# Substitutions in a nanobody against an AMP-binding enzyme domain

An aspartate sits in a loop of the target, offering a negative charge and hydrogen-bonding groups beside a largely hydrophobic patch of strands and helices. The target is a Pseudomonadota protein containing an AMP-binding enzyme C-terminal domain, and the binder is a 126-residue nanobody (VHH). All structures and binding effects here are model predictions, so experiments might show something different.

Target sequence: MFIPKVELAIDEIDGILESAVIGIPDQDFGEAVAALIVYEKNECTPEVEQILKLLREKISNFKVPKQIVAIDELPRNTMGKVQKNILRDSFAMLNSKSS

Starting nanobody: EVQLVESGGGLVQPGGSLRLSCAASGRTFSILSMAWFRQAPGQEREFVAGINLFFGTILYADSVRGRFTNSRDNSKNTLYLQMNSLRAEDTAVYYCAATETVPTRLMGRPDAYKYWGQGTLVTVSS

Here is the predicted structure of the unmutated complex.
């Protein structure tokens, strides 16, 4: 159960307001993770490569997200919970079988 | 390394139509945001239309909404801009831009995009 630790590591990066990490299918490992990030308003927006570099310093390589997706806000229900199922369903547009 | 090549520009009369293409090649698997920008002489680059590939969200500048249609062919890694009801003020060099990811609120910012094509000229004149 490493997803909350990955989210915490991402949330600590300057310029990132919050994140959600979801599992995605991967042809090499069966499953990998994708991170959806929300940037802070009025702050520098770190590049994807900068985010990945910082994560590799803090977490094991297999836990580093394979995809980083910037979004305006995380989808939430009326109780304020992040709806990760919506994020997973949207992943179908990212699905690639290239090797 | 991502390379973008625009095509489809030309000379057209007011009220006419053109379809621009942007073919993307190289390591395109990480590209989740693509957009069209244009630049008239003496002006800054102006956002025209963009697409978020993760959600399929399409955004248009107010000046082109209803006249231009942005679309993508995933099988060919090609972004299209269908331009209808062209006006003299649409005259510009049109650029294709791409980057890994950008949220919708920043889609219209040229500095959000890492990769740029060389541009294709569209001239709308009688």
């Amino acid at each position: 159960m490493f997803i909350p630790k990955v989210e915490l590591a991402i949330d600590e990066i300057d310029g990132i307001l919050e994140s959600a990490v979801i599992g995605i299918p991967d042809q090499d490992f069966g499953e990998a993770v994708a991170a959806l990030i929300v940037y802070e308003k009025n702050e520098c927006t770190p590049e994807v490569e900068q985010i990945l570099k910082l994560l590799r310093e803090k977490i094991s390589n297999f836990k580093v997200p394979k995809q980083i997706v910037a979004i305006d806000e995380l989808p939430r229900n009326t109780m304020g919970k992040v709806q990760k199922n919506i994020l997973r369903d949207s992943f179908a547009m990212l699905n690639s079988k290239s090797s | 390394e991502v390379q973008l090549v625009e095509s489809g520009g030309g000379l057209v009369q007011p009220g006419g139509s053109l379809r621009l293409s942007c073919a993307a090649s190289g390591r395109t698997f990480s590209i989740l945001s693509m957009a069209w920008f244009r630049q008239a002489p003496g002006q800054e680059r102006e956002f025209v239309a963009g697409i978020n590939l993760f959600f399929g969200t399409i955004l248009y500048a107010d000046s082109v909404r209803g006249r231009f249609t942005n679309s993508r062919d995933n099988s060919k890694n090609t972004l299209y801009l269908q331009m209808n009801s062209l006006r003299a003020e649409d005259t510009a060099v049109y650029y294709c831009a791409a980057t890994e990811t950008v949220p919708t609120r920043l889609m219209g910012r040229p500095d959000a995009y890492k990769y740029w094509g060389q541009g294709t000229l569209v001239t709308v004149s009688s």

Numbering runs sequentially along each chain, not by an antibody scheme. At the start, the nanobody's L32 (CDR1), F54 and F55 (CDR2) cover the hydrophobic patch, while CDR3 runs past the target's A70, I71 and D72, the aspartate. Every substitution is in the nanobody, and each variant is compared with the template, the best design so far.

## Variant 1

Q: What happens when CDR3 takes the substitution P103→I?

A: Predicted affinity rises, and this variant becomes the template. The proline lay against the target's Y39, A70, I71 and D72, whereas isoleucine only grazes D72. The pose shifts, however. The binder's V102 gains a backbone-to-backbone hydrogen bond with target A70, F55 reaches target I86, and T101 meets target I71. In exchange, F54 and T101 leave target V69, and T101 loses its hydrogen bond to A70. Removing the rigid proline probably lets the loop settle better along the target's strand.

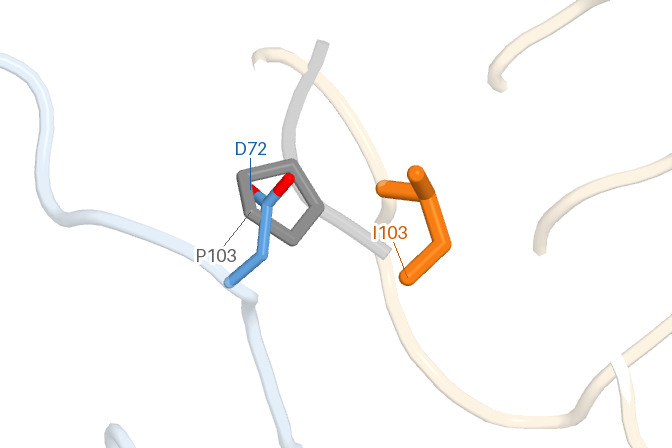
P103→I beside target D72, with the old binder laid onto the new pose, the old side chain gray, the new one orange and target residues blue. These views use one predicted model apiece and draw its polar contacts as dashes; a bond that most other predictions lack is treated as absent in the text.

## Variant 2

Q: How does the design respond to F54→H in CDR2 with I103→R in CDR3?

A: Predicted affinity falls sharply, and the model cannot place the binder with confidence. In the template, F54 nestles among the target's L36, S90, F91 and L94, while I103 just brushes D72. A more polar histidine may suit those mostly hydrophobic surroundings poorly, but the arginine could also be responsible.

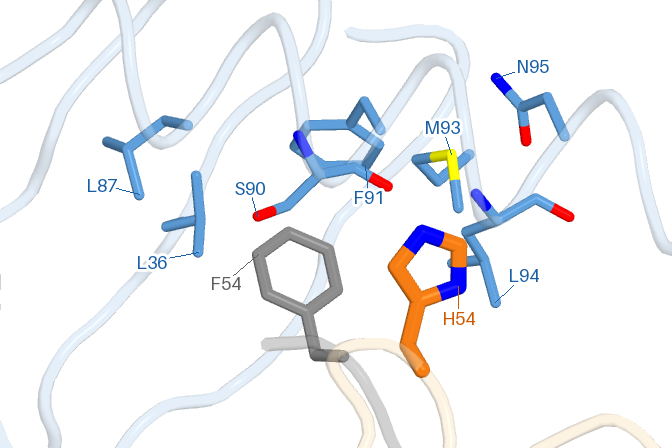
F54→H near target L36, S90, F91 and L94, with the variant laid onto the template's pose.

## Variant 3

Q: What comes of F55→S in CDR2 together with T104→N in CDR3?

A: The result is a large fall in predicted affinity, with no reliable pose. F55 spanned the target's I71, P75, I86, L87 and S90, a surface that serine is presumably too small to cover. T104 hydrogen-bonded to target D72 through both backbone and side chain. Either change could matter.

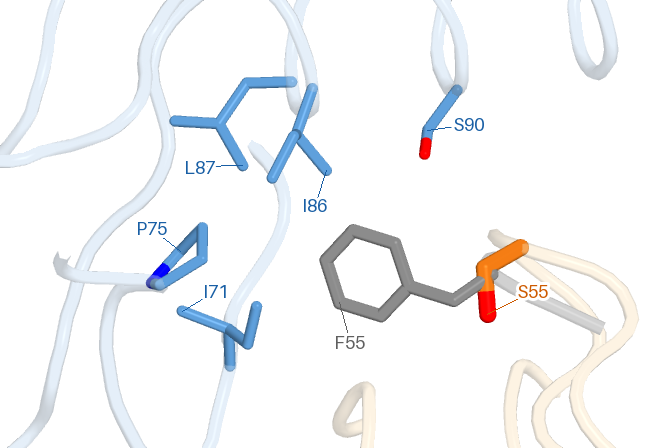
F55→S with target I71, P75, I86, L87 and S90.

## Variant 4

Q: What does T104→K do on its own, next to the target's acidic loop?

A: Predicted affinity falls. Lysine keeps the backbone hydrogen bond to target D72 but loses the one made by threonine's hydroxyl, and no salt bridge replaces it. A short, well-placed donor appears to be worth more here than an opposite charge on a long, flexible chain.

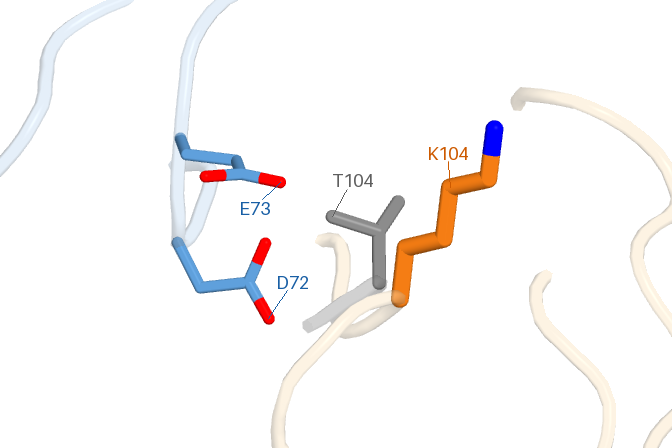
T104→K beside target D72 and E73.

## Variant 5

Q: How do T101→I and L106→D, both in CDR3, affect the design?

A: They raise predicted affinity, and both enter the template. I101 keeps threonine's contacts with target A70 and I71 and adds Y39, plausibly a good use of a more hydrophobic side chain. D106 retains the backbone hydrogen bond to target D72, but trades leucine's packing for a nearby like charge, normally a drawback. The binder's R105 also gains packing against D72 and a hydrogen bond to its backbone. Neither substitution can be credited alone.

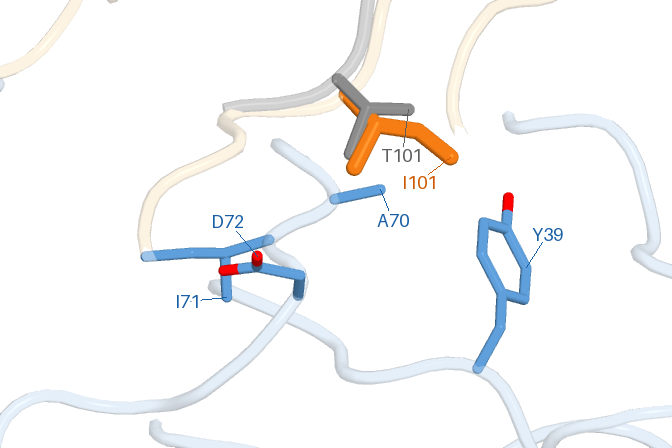
T101→I with target Y39, A70, I71 and D72.

## Variant 6

Q: What if CDR3 receives E100→G, I103→Q and R105→H at once?

A: Predicted affinity drops steeply, and the pose becomes uncertain. E100 only skimmed target A70, and I103 rested against D72. R105 had more to lose: although close to the target's positive K41, it hydrogen-bonded to D72, lay along D72 and E73, and formed a salt bridge with E73. A shorter, mostly neutral histidine may not reproduce that, though the other two changes could contribute.

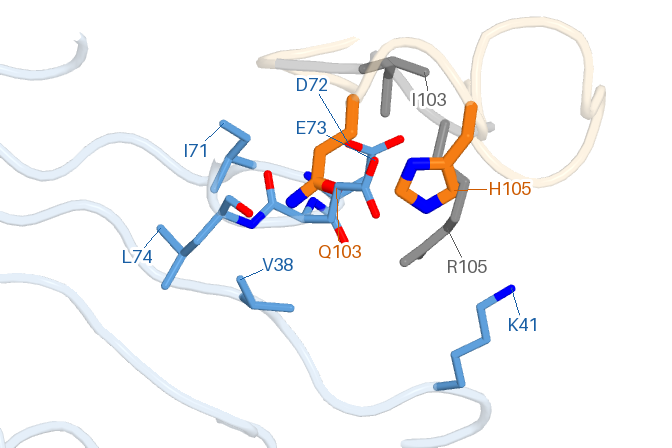
R105→H and I103→Q near target K41, I71, D72 and E73, with the variant laid onto the template's pose.

## Variant 7

Q: What follows from L53→F and I58→T in CDR2, plus I103→L in CDR3?

A: Predicted affinity rises, and all three are carried forward. Positions 53 and 58 make no lasting contact with the target before or after, and L103 leans on target D72 as isoleucine did. Elsewhere, T104 gains a hydrogen bond to target E73 and D106 packs against D72, while R105 loses its salt bridge with E73. A subtle adjustment of the loops is possible, but the contacts do not reveal which substitution helps.

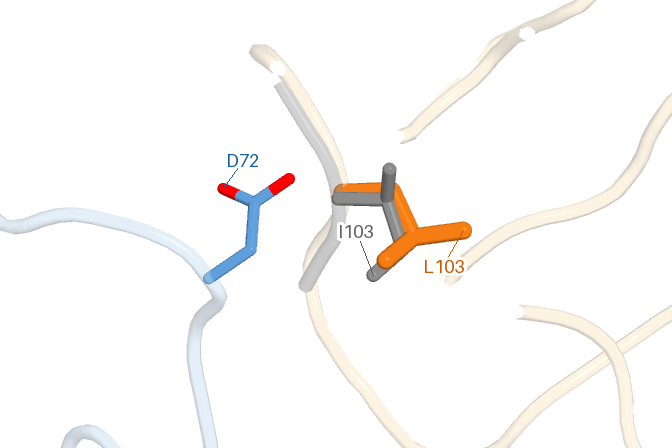
I103→L beside target D72.

## Variant 8

Q: How does the combination of F54→L, R105→Y and D106→Y fare?

A: A large fall in predicted affinity follows. L54 still touches the target's S90, F91 and L94, but loses L36 and the backbone hydrogen bond to S90. Both tyrosines keep only their backbone hydrogen bonds to target D72, giving up the packing and R105's side-chain bond. T104 loses its bond to target E73, though I101 gains contact with D72. Both parts of the interface thin out, so the cost may be shared.

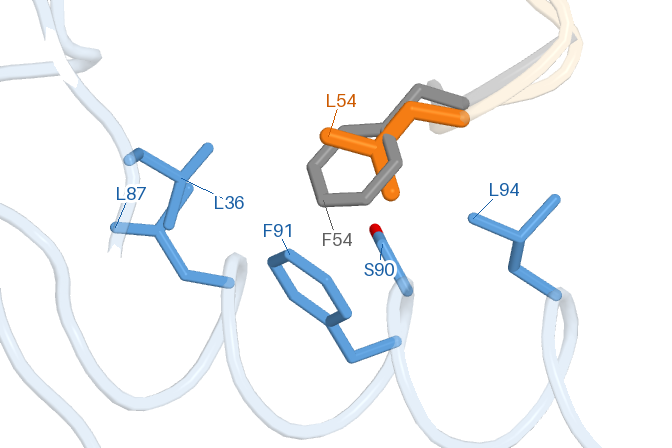
F54→L with target L36, L87, S90, F91 and L94.

## Variant 9

Q: What is the effect of F55→Y in CDR2 with R109→Q in CDR3?

A: Predicted affinity holds about level, and the template stays. Tyrosine keeps the target's I71, I86 and S90 but not P75 or L87, and F54 loses its backbone hydrogen bond to S90. Glutamine removes a positive charge near target K41 and makes no stable contact. The aromatic ring may preserve enough packing, or relief of repulsion may offset a loss.

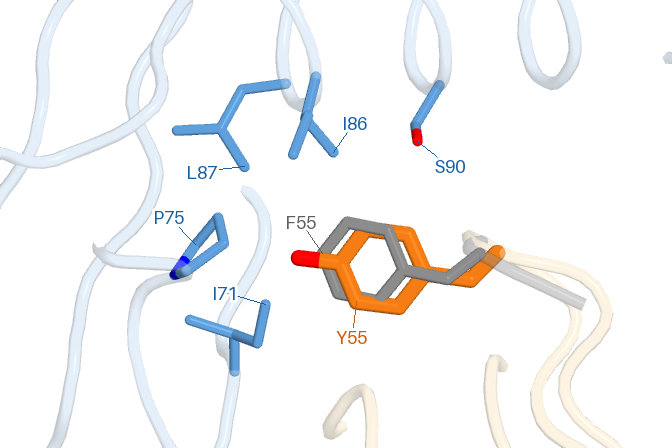
F55→Y with target I71, P75, I86, L87 and S90.

## Variant 10

Q: What does shortening a CDR3 acid, E100→D, do?

A: It leaves predicted affinity essentially unchanged, and it is not kept. Both side chains carry the same charge and only graze target A70, so there seems to be little to gain or lose.

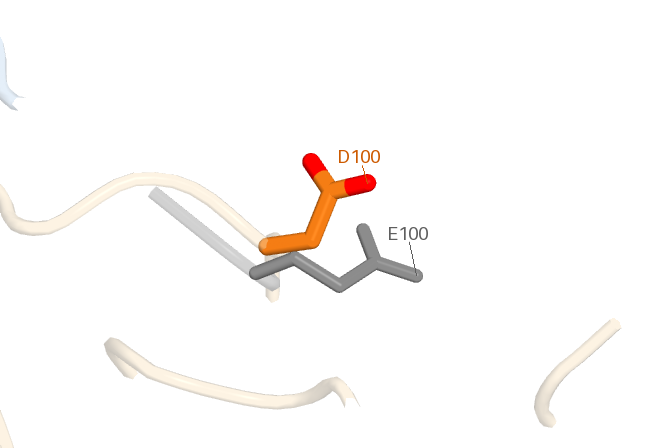
E100→D, with no target residue close enough to be drawn.

## Variant 11

Q: How does the binder take F54→L, F55→V and T104→S together?

A: Predicted affinity falls a long way, and the model finds no trustworthy pose. The two phenylalanines covered the target's L36, I71, P75 and helical residues from I86 to L94, and shrinking both probably leaves that patch underfilled. Serine retains the kind of hydroxyl that T104 offered to target D72 and E73, but its own effect cannot be separated.

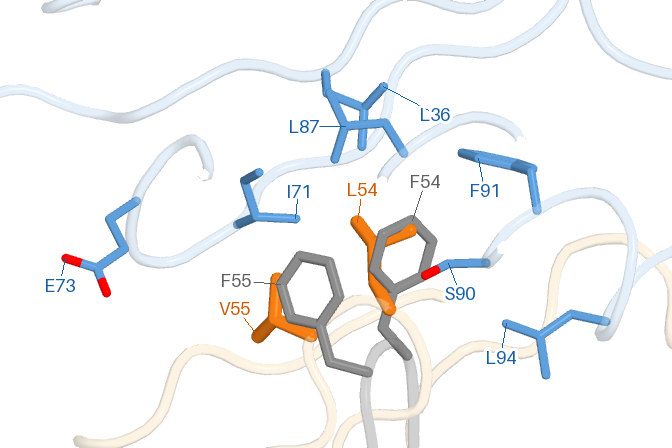
F54→L and F55→V with target L36, I71, E73, L87, S90, F91 and L94.

## Variant 12

Q: What happens with V102→W and T104→R in CDR3?

A: Predicted affinity falls heavily. W102 keeps valine's backbone hydrogen bonds to target A70 and D72 and its contact with I71, and extends to L36 and S90. Meanwhile the binder's F54 loses L36 and its bond to S90, and F55 loses I71, which suggests crowding. R104 keeps its backbone bond to D72 but lacks threonine's side-chain bonds to D72 and E73.

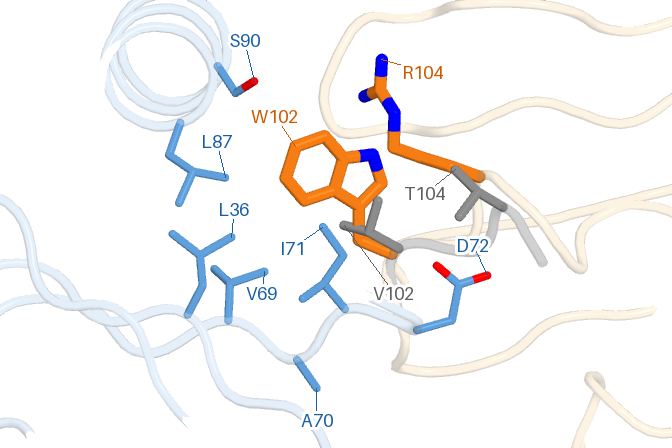
V102→W and T104→R with target L36, V69, A70, I71, D72, L87 and S90.

## Variant 13

Q: Where does pairing F55→H with D106→T lead?

A: It lowers predicted affinity. H55 keeps target I71 and hydrogen-bonds to S90, but lets go of P75, I86 and L87. T106 swaps the like charge and packing at target D72 for an extra hydrogen bond. R105 regains its salt bridge with target E73 while losing its packing against D72. The new polar contacts seem not to repay the lost packing, though neither substitution is isolated.

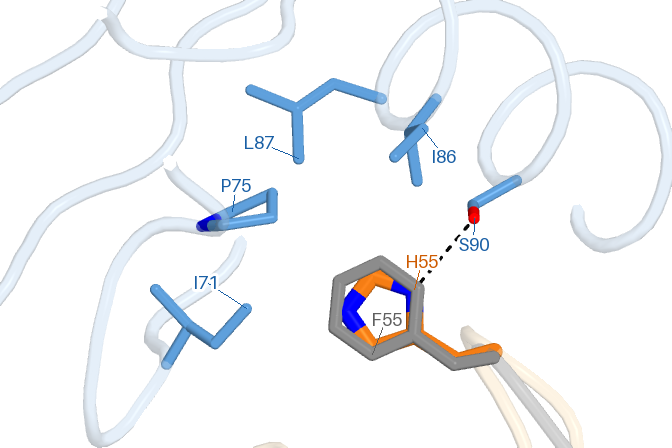
F55→H with target I71, P75, I86, L87 and S90.

## Variant 14

Q: And V102→W by itself?

A: Predicted affinity again drops sharply, so this substitution suffices without T104→R. Tryptophan keeps the backbone bonds and touches target L36, I71 and S90, while F54 and F55 lose the same contacts as in variant 12. A new contact from I101 to target D72 and a salt bridge from R105 to E73 do not compensate. The bulky ring apparently competes with the binder's own phenylalanines for space.

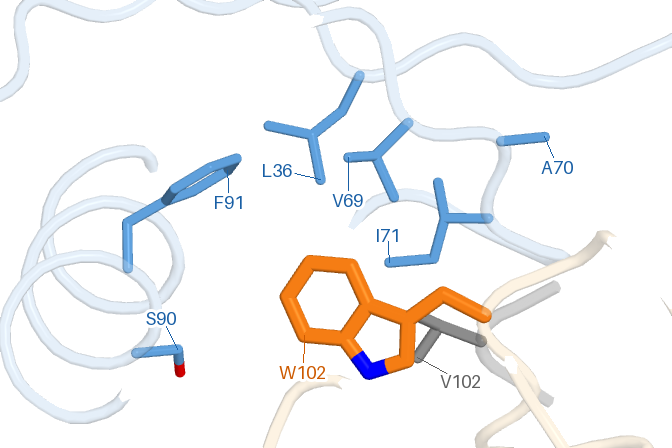
V102→W with target L36, V69, A70, I71, S90 and F91.

## Variant 15

Q: What do F55→V and D106→Y do as a pair?

A: Predicted affinity falls. Valine has only a glancing contact with target S90, leaving I71, P75, I86 and L87 behind. Y106 keeps the backbone bond and packing at target D72 without the like charge. However, T104 loses its bond to target E73, and R105 loses its packing and side-chain bond at D72. The missing ring at 55 is a likely cause, but the changes in CDR3 may add to it.

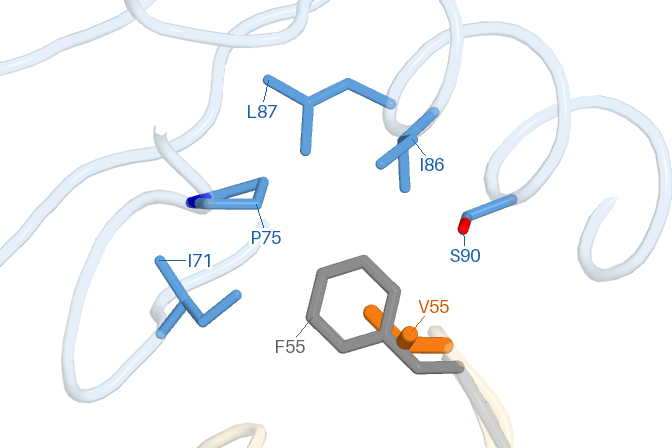
F55→V with target I71, P75, I86, L87 and S90.

## Variant 16

Q: How does exchanging one basic residue for another, R105→K, turn out?

A: Predicted affinity stays about the same, and the template keeps arginine. Lysine still lies along target D72 and E73 and keeps the backbone bond to D72, though not the side-chain bond. The binder's K114 gains a salt bridge with target E47, while F54 loses its bond to S90. A long, positive side chain seems adequate here.

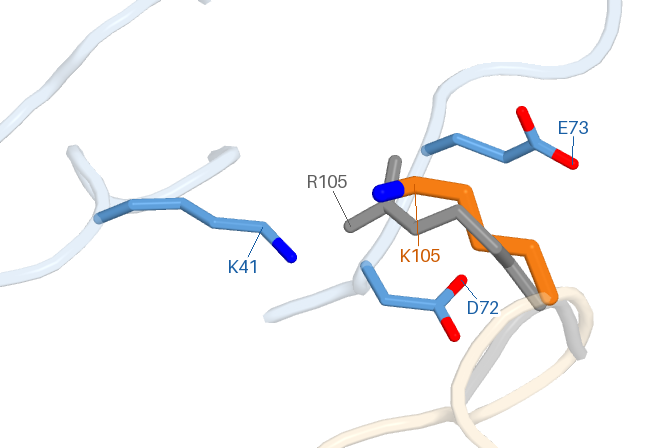
R105→K with target K41, D72 and E73.

## Variant 17

Q: What results from T104→I and R109→P in CDR3?

A: Predicted affinity goes down. Isoleucine keeps the backbone bond to target D72 and rests against E73, but has no hydroxyl to bond with either. R105 loses its packing and side-chain bond at D72. Two like-charge pairings disappear, R109 with target K41 and D106 with D72, and P109 makes no persistent contact. The lost hydroxyl fits variant 4, although proline may also disturb the loop.

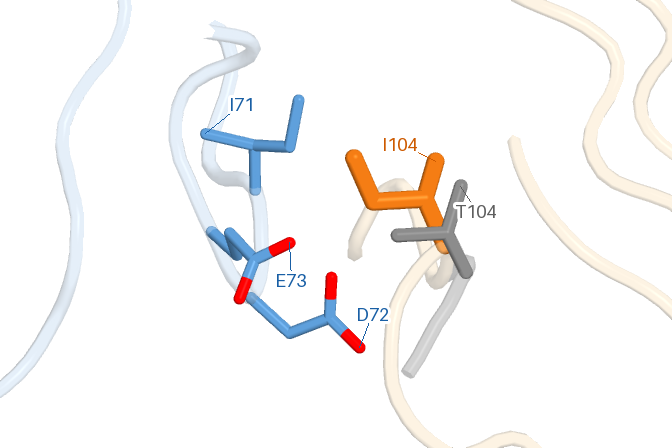
T104→I with target I71, D72 and E73.

## Variant 18

Q: How does the design do with F55→V, I101→F and V102→I?

A: The fall in predicted affinity is large. V55 again only brushes target S90. F101 keeps target A70 and trades I71 for Y39, while I102 keeps its backbone bonds and I71 contact and adds V69. F54 gains target L87, and R105 forms a salt bridge with E73. The target's I71 thus loses two packing partners, which may outweigh these gains, but no single substitution can be blamed.

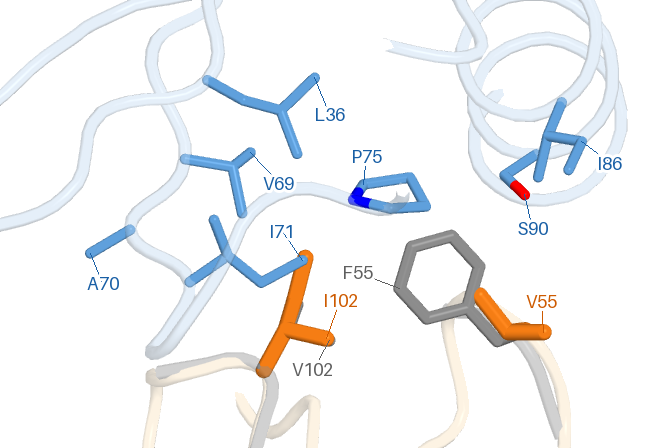
V102→I and F55→V with target L36, V69, A70, I71, P75, I86 and S90.

## Variant 19

Q: What does R105→N do alone?

A: Predicted affinity falls steeply, and the binder can no longer be placed reliably. Arginine hydrogen-bonded to target D72 and lay along D72 and E73. Since lysine is tolerated, asparagine probably lacks the reach, the positive charge or both.

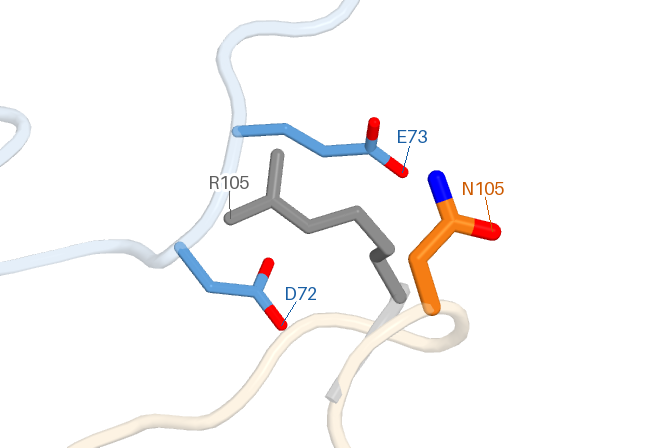
R105→N near target D72 and E73, with the variant laid onto the template's pose.

## The resulting design

Variant 7 is the best overall, with a large rise in predicted affinity over the start and a confidently modelled interface. Its net substitutions are L53→F, I58→T, T101→I, P103→L and L106→D.

Final nanobody: EVQLVESGGGLVQPGGSLRLSCAASGRTFSILSMAWFRQAPGQEREFVAGINFFFGTTLYADSVRGRFTNSRDNSKNTLYLQMNSLRAEDTAVYYCAATEIVLTRDMGRPDAYKYWGQGTLVTVSS

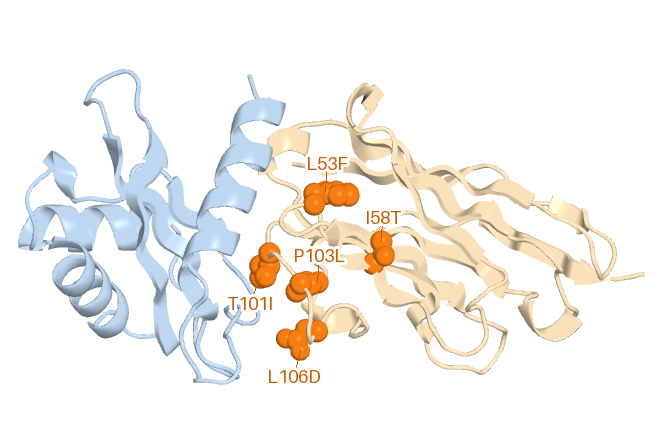
The whole final complex, with the target pale blue, the binder pale orange and side chains that differ from the start as orange spheres.

## What this target wants

The predictions favor aromatic rings at binder positions 54 and 55, covering the target's L36, I71, P75, I86, L87, S90, F91 and L94. Phenylalanine serves at both, and tyrosine appears tolerable at 55. Every variant with a smaller residue at either position fares worse, though always alongside other substitutions.

In CDR3, the models favor a backbone that hydrogen-bonds to target A70 and D72, with a compact valine at 102 and leucine or isoleucine at 103. The acidic D72 and E73 are best met by threonine's hydroxyl at 104 and a long, positive arginine or lysine at 105. I101 and D106 belong to the best design, but their separate contributions are unknown.

The predictions argue against tryptophan at 102, proline at 103, lysine at 104 and asparagine at 105. More generally, they discourage gaining a new contact at the expense of the aromatic packing or the hydrogen bonds around the target's D72.